Engineer: The target is a bacterial calcium/calmodulin dependent protein kinase II association-domain protein: MKYDQEISALFDAWNEAIQSGDPDRVTALYAFNGILLPTVSNQVRHNHAEIRDYFVHFLAKKPKGTINESNIRVYNDIAINSGVYTFDFSPPDGEPFSVTGRFTYVYQWFGDHWLIIEHHSSMMPEK

The starting binder is a nanobody, numbered sequentially along its chain: DVQLQASGGGSVQAGGSLRLSCVASQNVSRFTILGWYRQVPGSQRERVALIYAELSLYAGSVEGRFTISRDNAKNSIYLQMNNLKPEDSAVYYCRAVRGEEYWGQGTQVTVSS

The two are predicted to dock like this:
């Protein structure tokens, strides 16, 4: 049984959650002790309250993600997805725009589902 | 191997309701992700609803009108579709994921004005 499709589908769930407009839905995909290092904030997010705060702002821009590159590795109860994604934003008060970033998601298996324990997103550094 | 059998499609006037069912050959509690997708001919299959962990997530176009659920005792996944619109017309496919993904054969939903 290949896990690549299952781990890839976790991004799909995350992507639907950010498109819902409800920051609680995307926050629920992170473990209680999950760490988020977001692209456009200097603050590392260490718990659900801090992660939710980031997504309140992020979701206001109406993001939709697309995977450009994905590299999945599975080690027992840990799965890692690293690559490049592009977000298309449709803010109600501005022009649409896109941002491409590099990402790492680390998932841990909790007996019947995966949760994000680490998520790092950074901008592409080269112009 | 996993087999999914979708049913419950049909023709209905706008504003009506339908309930789709998907029976799995294995206990649905074993799957990490359960979902419903739809496809109009000539277009890509689009996600309608999914169950992940204890969350139910929906495409924006169906939020508030559709409800996904499961019944572990009947090995079944459901999509309750209320207040149907002509743009909801499509072939609906159930999906289950655990390691690999599995798809039902589809059930046609047609909503007339």

Analyst: Structures and outcomes alike are computer predictions, with nothing measured in a lab.

Engineer: What does valine in place of Thr32 do in the binder's CDR1?

Analyst: It is expected to help greatly, and this mutant becomes the working design. Threonine hydrogen-bonds to target Glu6. Valine gives up that bond but still rests against Glu6 and adds contact with target Trp109. The two side chains have similar shapes, so the gain probably comes from offering the tryptophan a fully nonpolar neighbor.

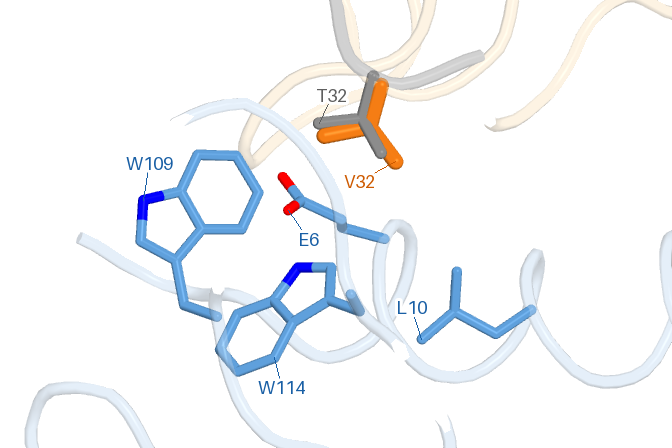
Valine in place of Thr32 near target Glu6 and Trp109, with the old side chain gray, the new one orange and target residues blue. These views use one predicted model apiece and draw its polar contacts as dashes; the text follows the consensus of the predictions, so the two can differ.

Engineer: What about phenylalanine in place of Ile33 in CDR1, with leucine in place of Tyr52 in CDR2?

Analyst: The calculation strongly disfavors the pair. Ile33 sits on target Ala9, while Tyr52 covers target Leu10, Ala13 and Leu29 and hydrogen-bonds to the backbone of Trp114. The mutant cannot be placed reliably, so crowding at 33 and loss of the tyrosine's bond are only possible causes.

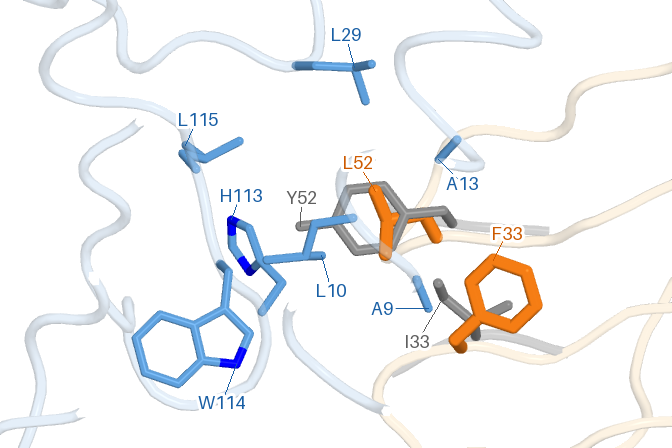
Phenylalanine in place of Ile33 and leucine in place of Tyr52, with target Ala9, Leu29 and Trp114.

Engineer: And lysine in place of Ile33, with glycine in place of Ala53 in CDR2?

Analyst: That is expected to hurt badly. The old residues touch target Ala9 and His113, respectively, and the new arrangement is uncertain. Lysine may bring charge into a nonpolar contact, while glycine removes a methyl group and could loosen the loop.

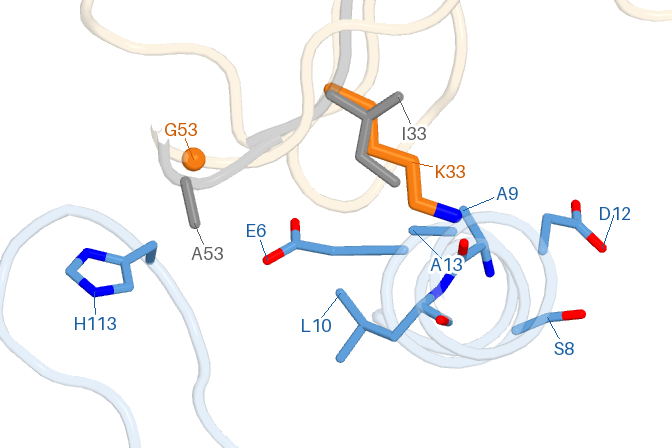
Lysine in place of Ile33 and glycine in place of Ala53, overlaid on the earlier pose near target Ala9 and His113.

Engineer: How about proline in place of Tyr52 and threonine in place of Leu57, both in CDR2?

Analyst: They are heavily disfavored, and no dependable structure emerges. Proline cannot supply the tyrosine's broad ring or hydroxyl, and threonine may be too short to reach target Ala17 and Arg25 as leucine does.

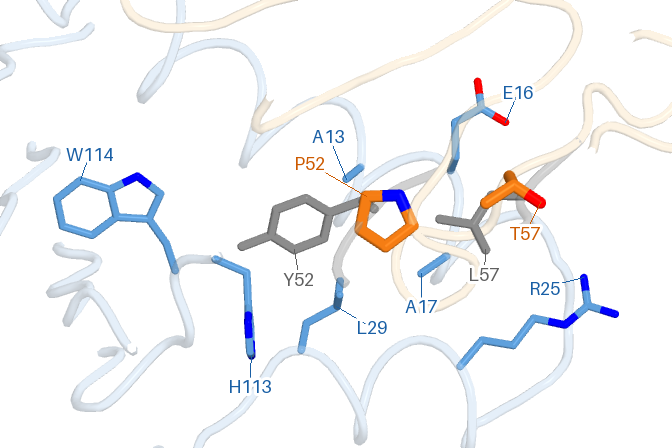
Proline in place of Tyr52 and threonine in place of Leu57, overlaid on the earlier pose near target Ala17, Arg25 and Trp114.

Engineer: Take glycine in place of Ala53, with serine in place of Gly99 in CDR3.

Analyst: This is expected to hurt a great deal. Ala53 meets target His113, and the Gly99 backbone hydrogen-bonds to target Glu6. Adding or removing glycine could reshape either loop, but the mutant's geometry is too uncertain to tell.

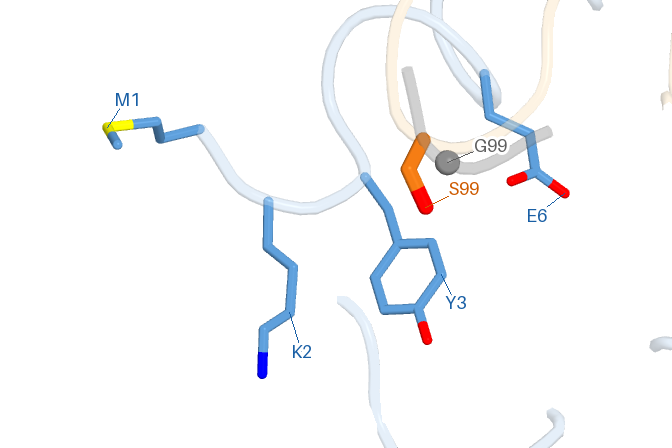
Serine in place of Gly99, beside target Tyr3 and Glu6.

Engineer: What of glutamine in place of Leu57, with leucine in place of Arg98 in CDR3?

Analyst: They are strongly disfavored, with no trustworthy placement. Arg98 lies against target Trp109 and forms a salt bridge with Glu6, which leucine cannot do. Glutamine also puts a polar group where Leu57 meets target Ala17. Either change could be responsible.

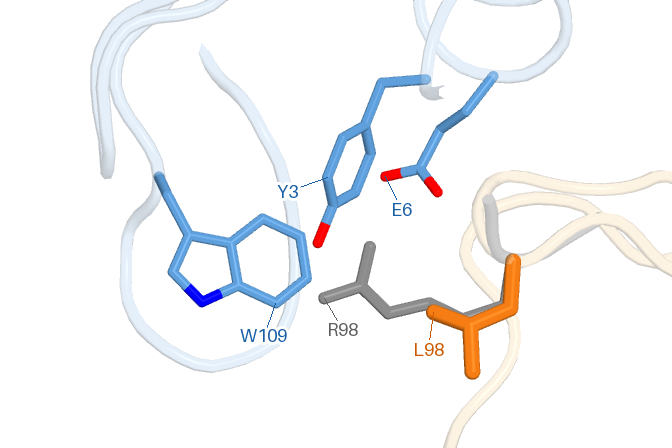
Leucine in place of Arg98, overlaid on the earlier pose near target Glu6 and Trp109.

Engineer: And alanine in place of Val32, alone?

Analyst: It is expected to hurt severely. Alanine still touches target Glu6 and Trp109, so the contacts alone don't explain it. Perhaps valine's branches fill the space more completely.

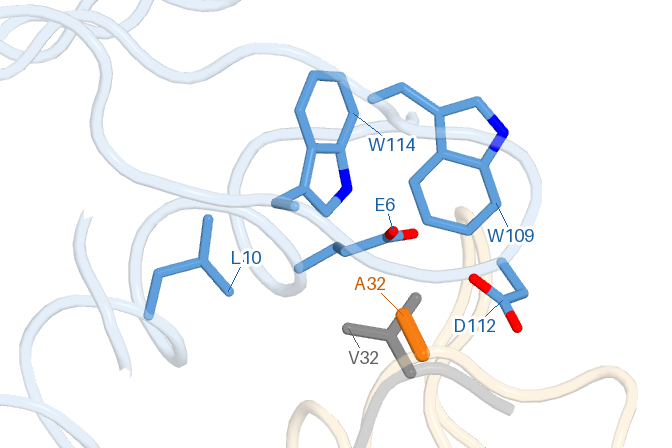
Alanine in place of Val32, near target Glu6 and Trp109.

Engineer: What happens with serine in place of Leu55 in CDR2 and aspartate in place of Gly99?

Analyst: The calculation disfavors them by a wide margin. Leu55 rests on target Ala28 and Leu29, whereas serine finds no lasting partner. Asp99 touches target Tyr3 but brings negative charge close to Glu6, probably repelling it. The backbone hydrogen bonds from binder Gly99 to target Glu6 and from binder Glu101 to target Gln5 also disappear.

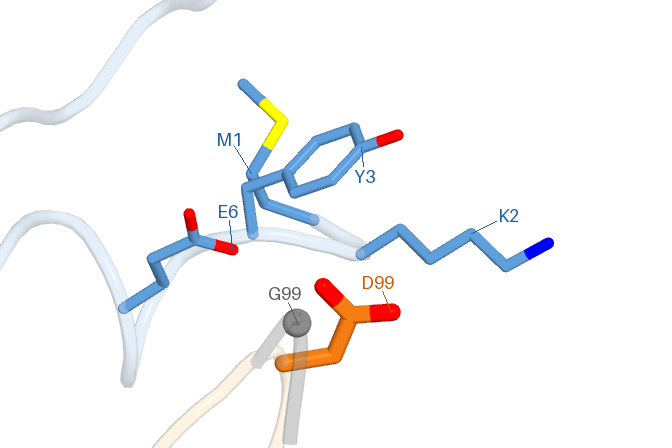
Aspartate in place of Gly99, beside target Tyr3 and Glu6.

Engineer: Consider phenylalanine in place of Leu55, with aspartate in place of Glu101 in CDR3.

Analyst: That is expected to hurt greatly, and the new contacts are unresolved. The ring might crowd target Ala28 and Leu29, or the shorter acid might fit less well against target Gln5.

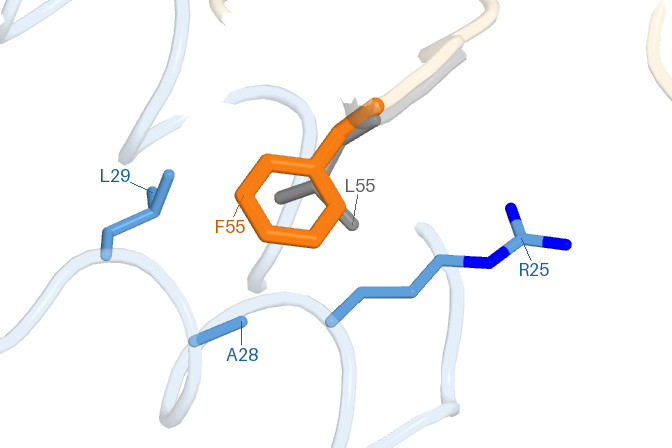
Phenylalanine in place of Leu55, near target Ala28 and Leu29.

Engineer: What about threonine in place of Val32, with arginine in place of Gly99?

Analyst: This mutant is disfavored. Thr32 regains its hydrogen bond to target Glu6 and touches Trp109. Arg99 keeps the backbone bond to Glu6 and adds contact with target Lys2 and Tyr3. Losing valine is the likely cost, given the earlier comparison with threonine, but arginine's own effect isn't isolated.

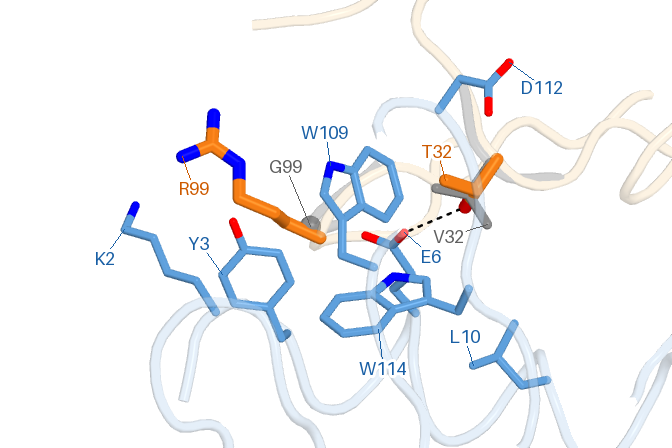
Threonine in place of Val32 and arginine in place of Gly99, with target Lys2, Tyr3, Glu6 and Trp109.

Engineer: And aspartate in place of Gly99, with histidine in place of Glu101?

Analyst: The pair is heavily disfavored. The old residues bond through their backbones to target Glu6 and Gln5, respectively. Repulsion between Asp99 and Glu6 is again plausible, though there is no reliable structure to confirm it.

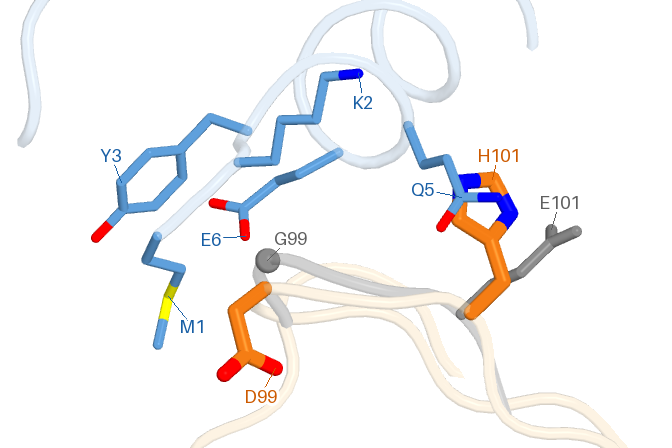
Aspartate in place of Gly99 and histidine in place of Glu101, overlaid on the earlier pose near target Gln5 and Glu6.

Engineer: How does tyrosine in place of Val32 fare, with aspartate in place of Tyr58 in CDR2?

Analyst: Together they are expected to hurt badly, and the binder's position is unclear. Tyrosine may be too large for valine's spot by target Glu6 and Trp109. Tyr58 only grazes target Glu16, but an aspartate there could repel it.

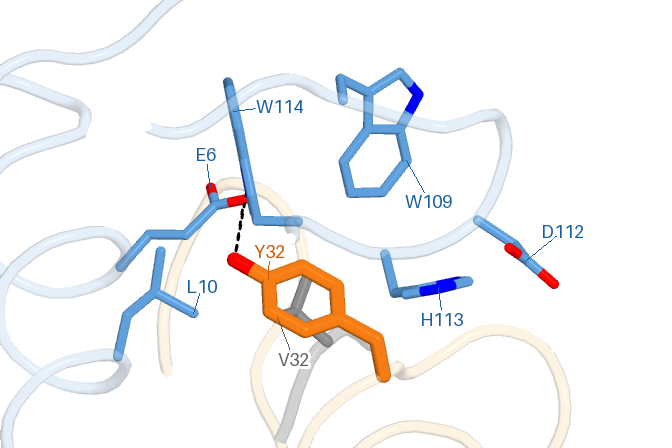
Tyrosine in place of Val32, near target Glu6, Trp109 and Trp114.

Engineer: What about valine in place of Ile33 and serine in place of Glu101?

Analyst: The calculation favors this mutant, and both mutations enter the working design. Val33 keeps the contact with target Ala9. Ser101 retains the backbone bond to target Gln5 and adds a side-chain hydrogen bond to it. That bond may explain the gain, though valine could contribute too.

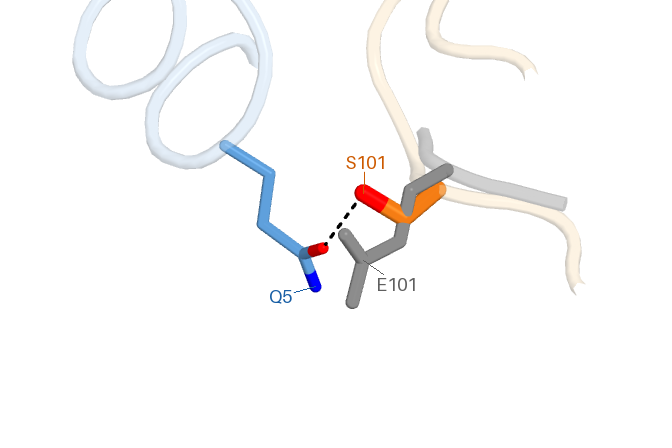
Serine in place of Glu101, beside target Gln5.

Engineer: And phenylalanine in place of Arg95 in CDR3?

Analyst: It is expected to hurt. Arginine only brushes target Gln5, Ala9 and Asp12, and phenylalanine holds no consistent contact. Binder Val32 gains target Trp114, but binder Val33 loses Ala9, suggesting that arginine helps seat the neighboring loop.

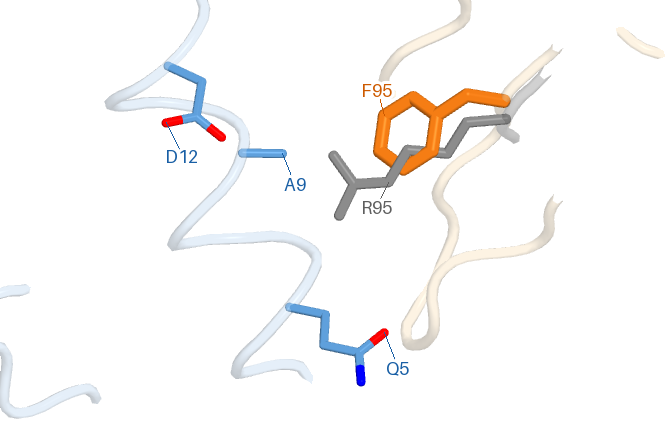
Phenylalanine in place of Arg95, near target Gln5, Ala9 and Asp12.

Engineer: What does tryptophan in place of Val97 do in CDR3?

Analyst: It is strongly disfavored. Valine nestles against target Glu6, and the much larger ring probably doesn't fit, although the mutant yields no clear arrangement.

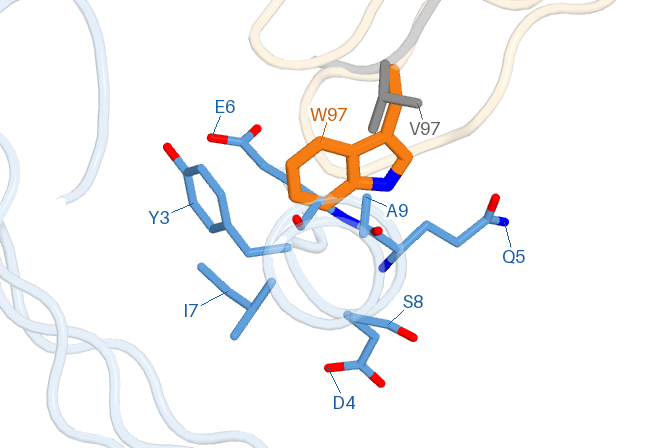
Tryptophan in place of Val97, overlaid on the earlier pose near target Gln5, Glu6 and Ala9.

Engineer: How about histidine in place of Tyr58, with isoleucine in place of Val97?

Analyst: They are expected to help, and both join the working design. His58 skims target Glu16 as tyrosine does, and Ile97 stays against target Glu6. Binder Arg95 gains a hydrogen bond to target Gln5, while binder Ser101 loses its backbone bond there. Isoleucine may fit more snugly, but neither mutation can be credited alone.

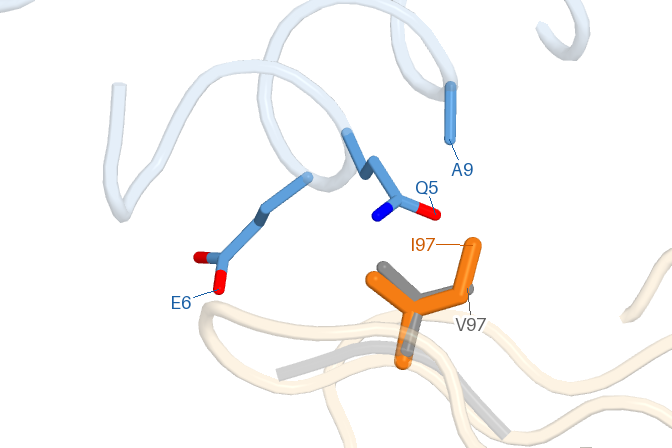
Isoleucine in place of Val97, near target Gln5, Glu6 and Ala9.

Engineer: And glutamate in place of Leu55?

Analyst: The calculation disfavors it sharply. Leucine leans on target Leu29, whereas glutamate makes only glancing contact with target Arg25. The opposite charge nearby apparently cannot make up for the lost nonpolar packing.

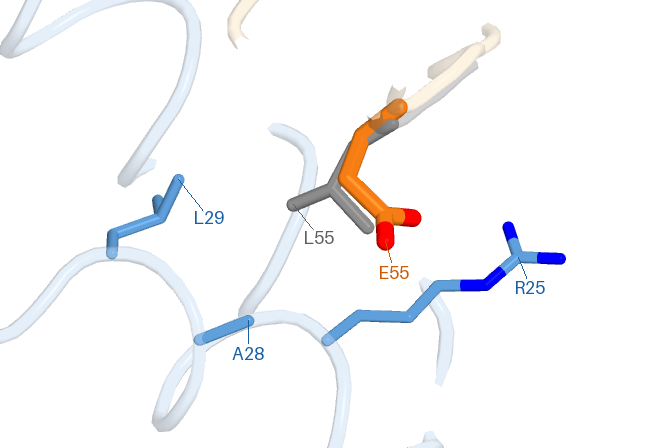
Glutamate in place of Leu55, near target Arg25 and Leu29.

Engineer: What about proline in place of Val33, with valine in place of Tyr52?

Analyst: That is expected to hurt greatly, and no reliable complex results. Proline could distort the backbone by target Ala9. Valine probably cannot span target Leu10, Ala13, Leu29 and His113 as Tyr52 does, and it has no hydroxyl for the Trp114 backbone.

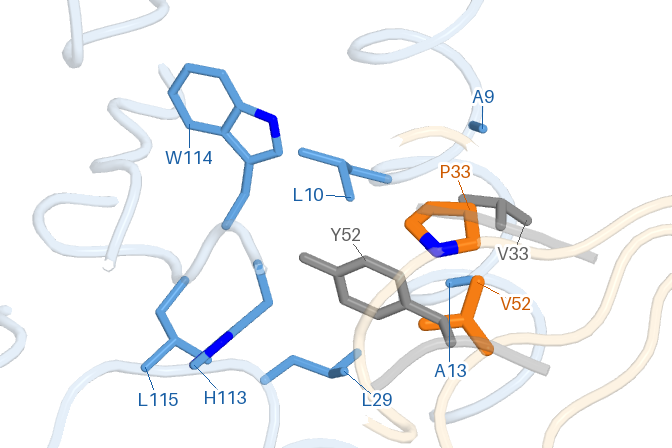
Proline in place of Val33 and valine in place of Tyr52, with target Ala9, Leu29 and Trp114.

Engineer: Which design is best overall?

Analyst: The working design with Val32, Val33, His58, Ile97 and Ser101, which the calculation strongly favors over the start: DVQLQASGGGSVQAGGSLRLSCVASQNVSRFVVLGWYRQVPGSQRERVALIYAELSLHAGSVEGRFTISRDNAKNSIYLQMNNLKPEDSAVYYCRAIRGESYWGQGTQVTVSS

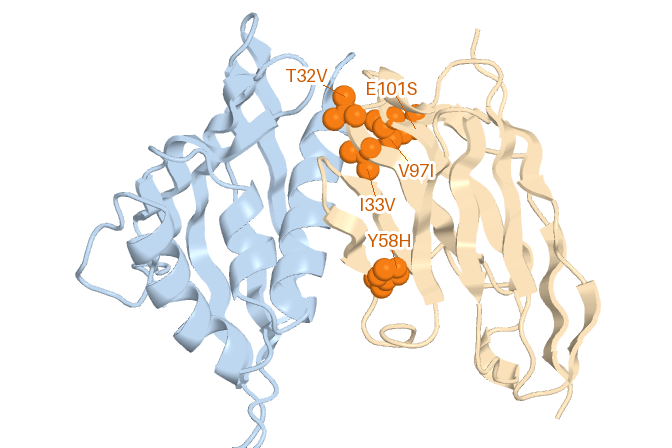
The final complex, with the target pale blue, the binder pale orange and side chains that differ from the start as orange spheres.

Engineer: So what does this target want from a binder?

Analyst: The predictions favor medium-sized, branched nonpolar side chains along the target helix bearing Glu6 and Ala9. Binder Val32 has the clearest support, while Val33 and Ile97 are favored as parts of pairs. In CDR2, the predictions favor keeping Tyr52 for its broad packing and hydrogen bond, along with Ala53, Leu55 and Leu57, though only Leu55 is changed on its own.

Polar contacts complete the modelled interface. Binder Arg95 and Ser101 hydrogen-bond to target Gln5, and the Gly99 backbone to target Glu6. In the unmutated framework, Arg47 forms salt bridges with target Asp12 and Glu16, and Glu63 with target Arg25.

The calculation argues against alanine or threonine at binder position 32, glutamate at 55, phenylalanine at 95 and tryptophan at 97. With less certainty, because the mutations come in pairs, it also disfavors replacing Tyr52 or putting an acid at 99, beside target Glu6.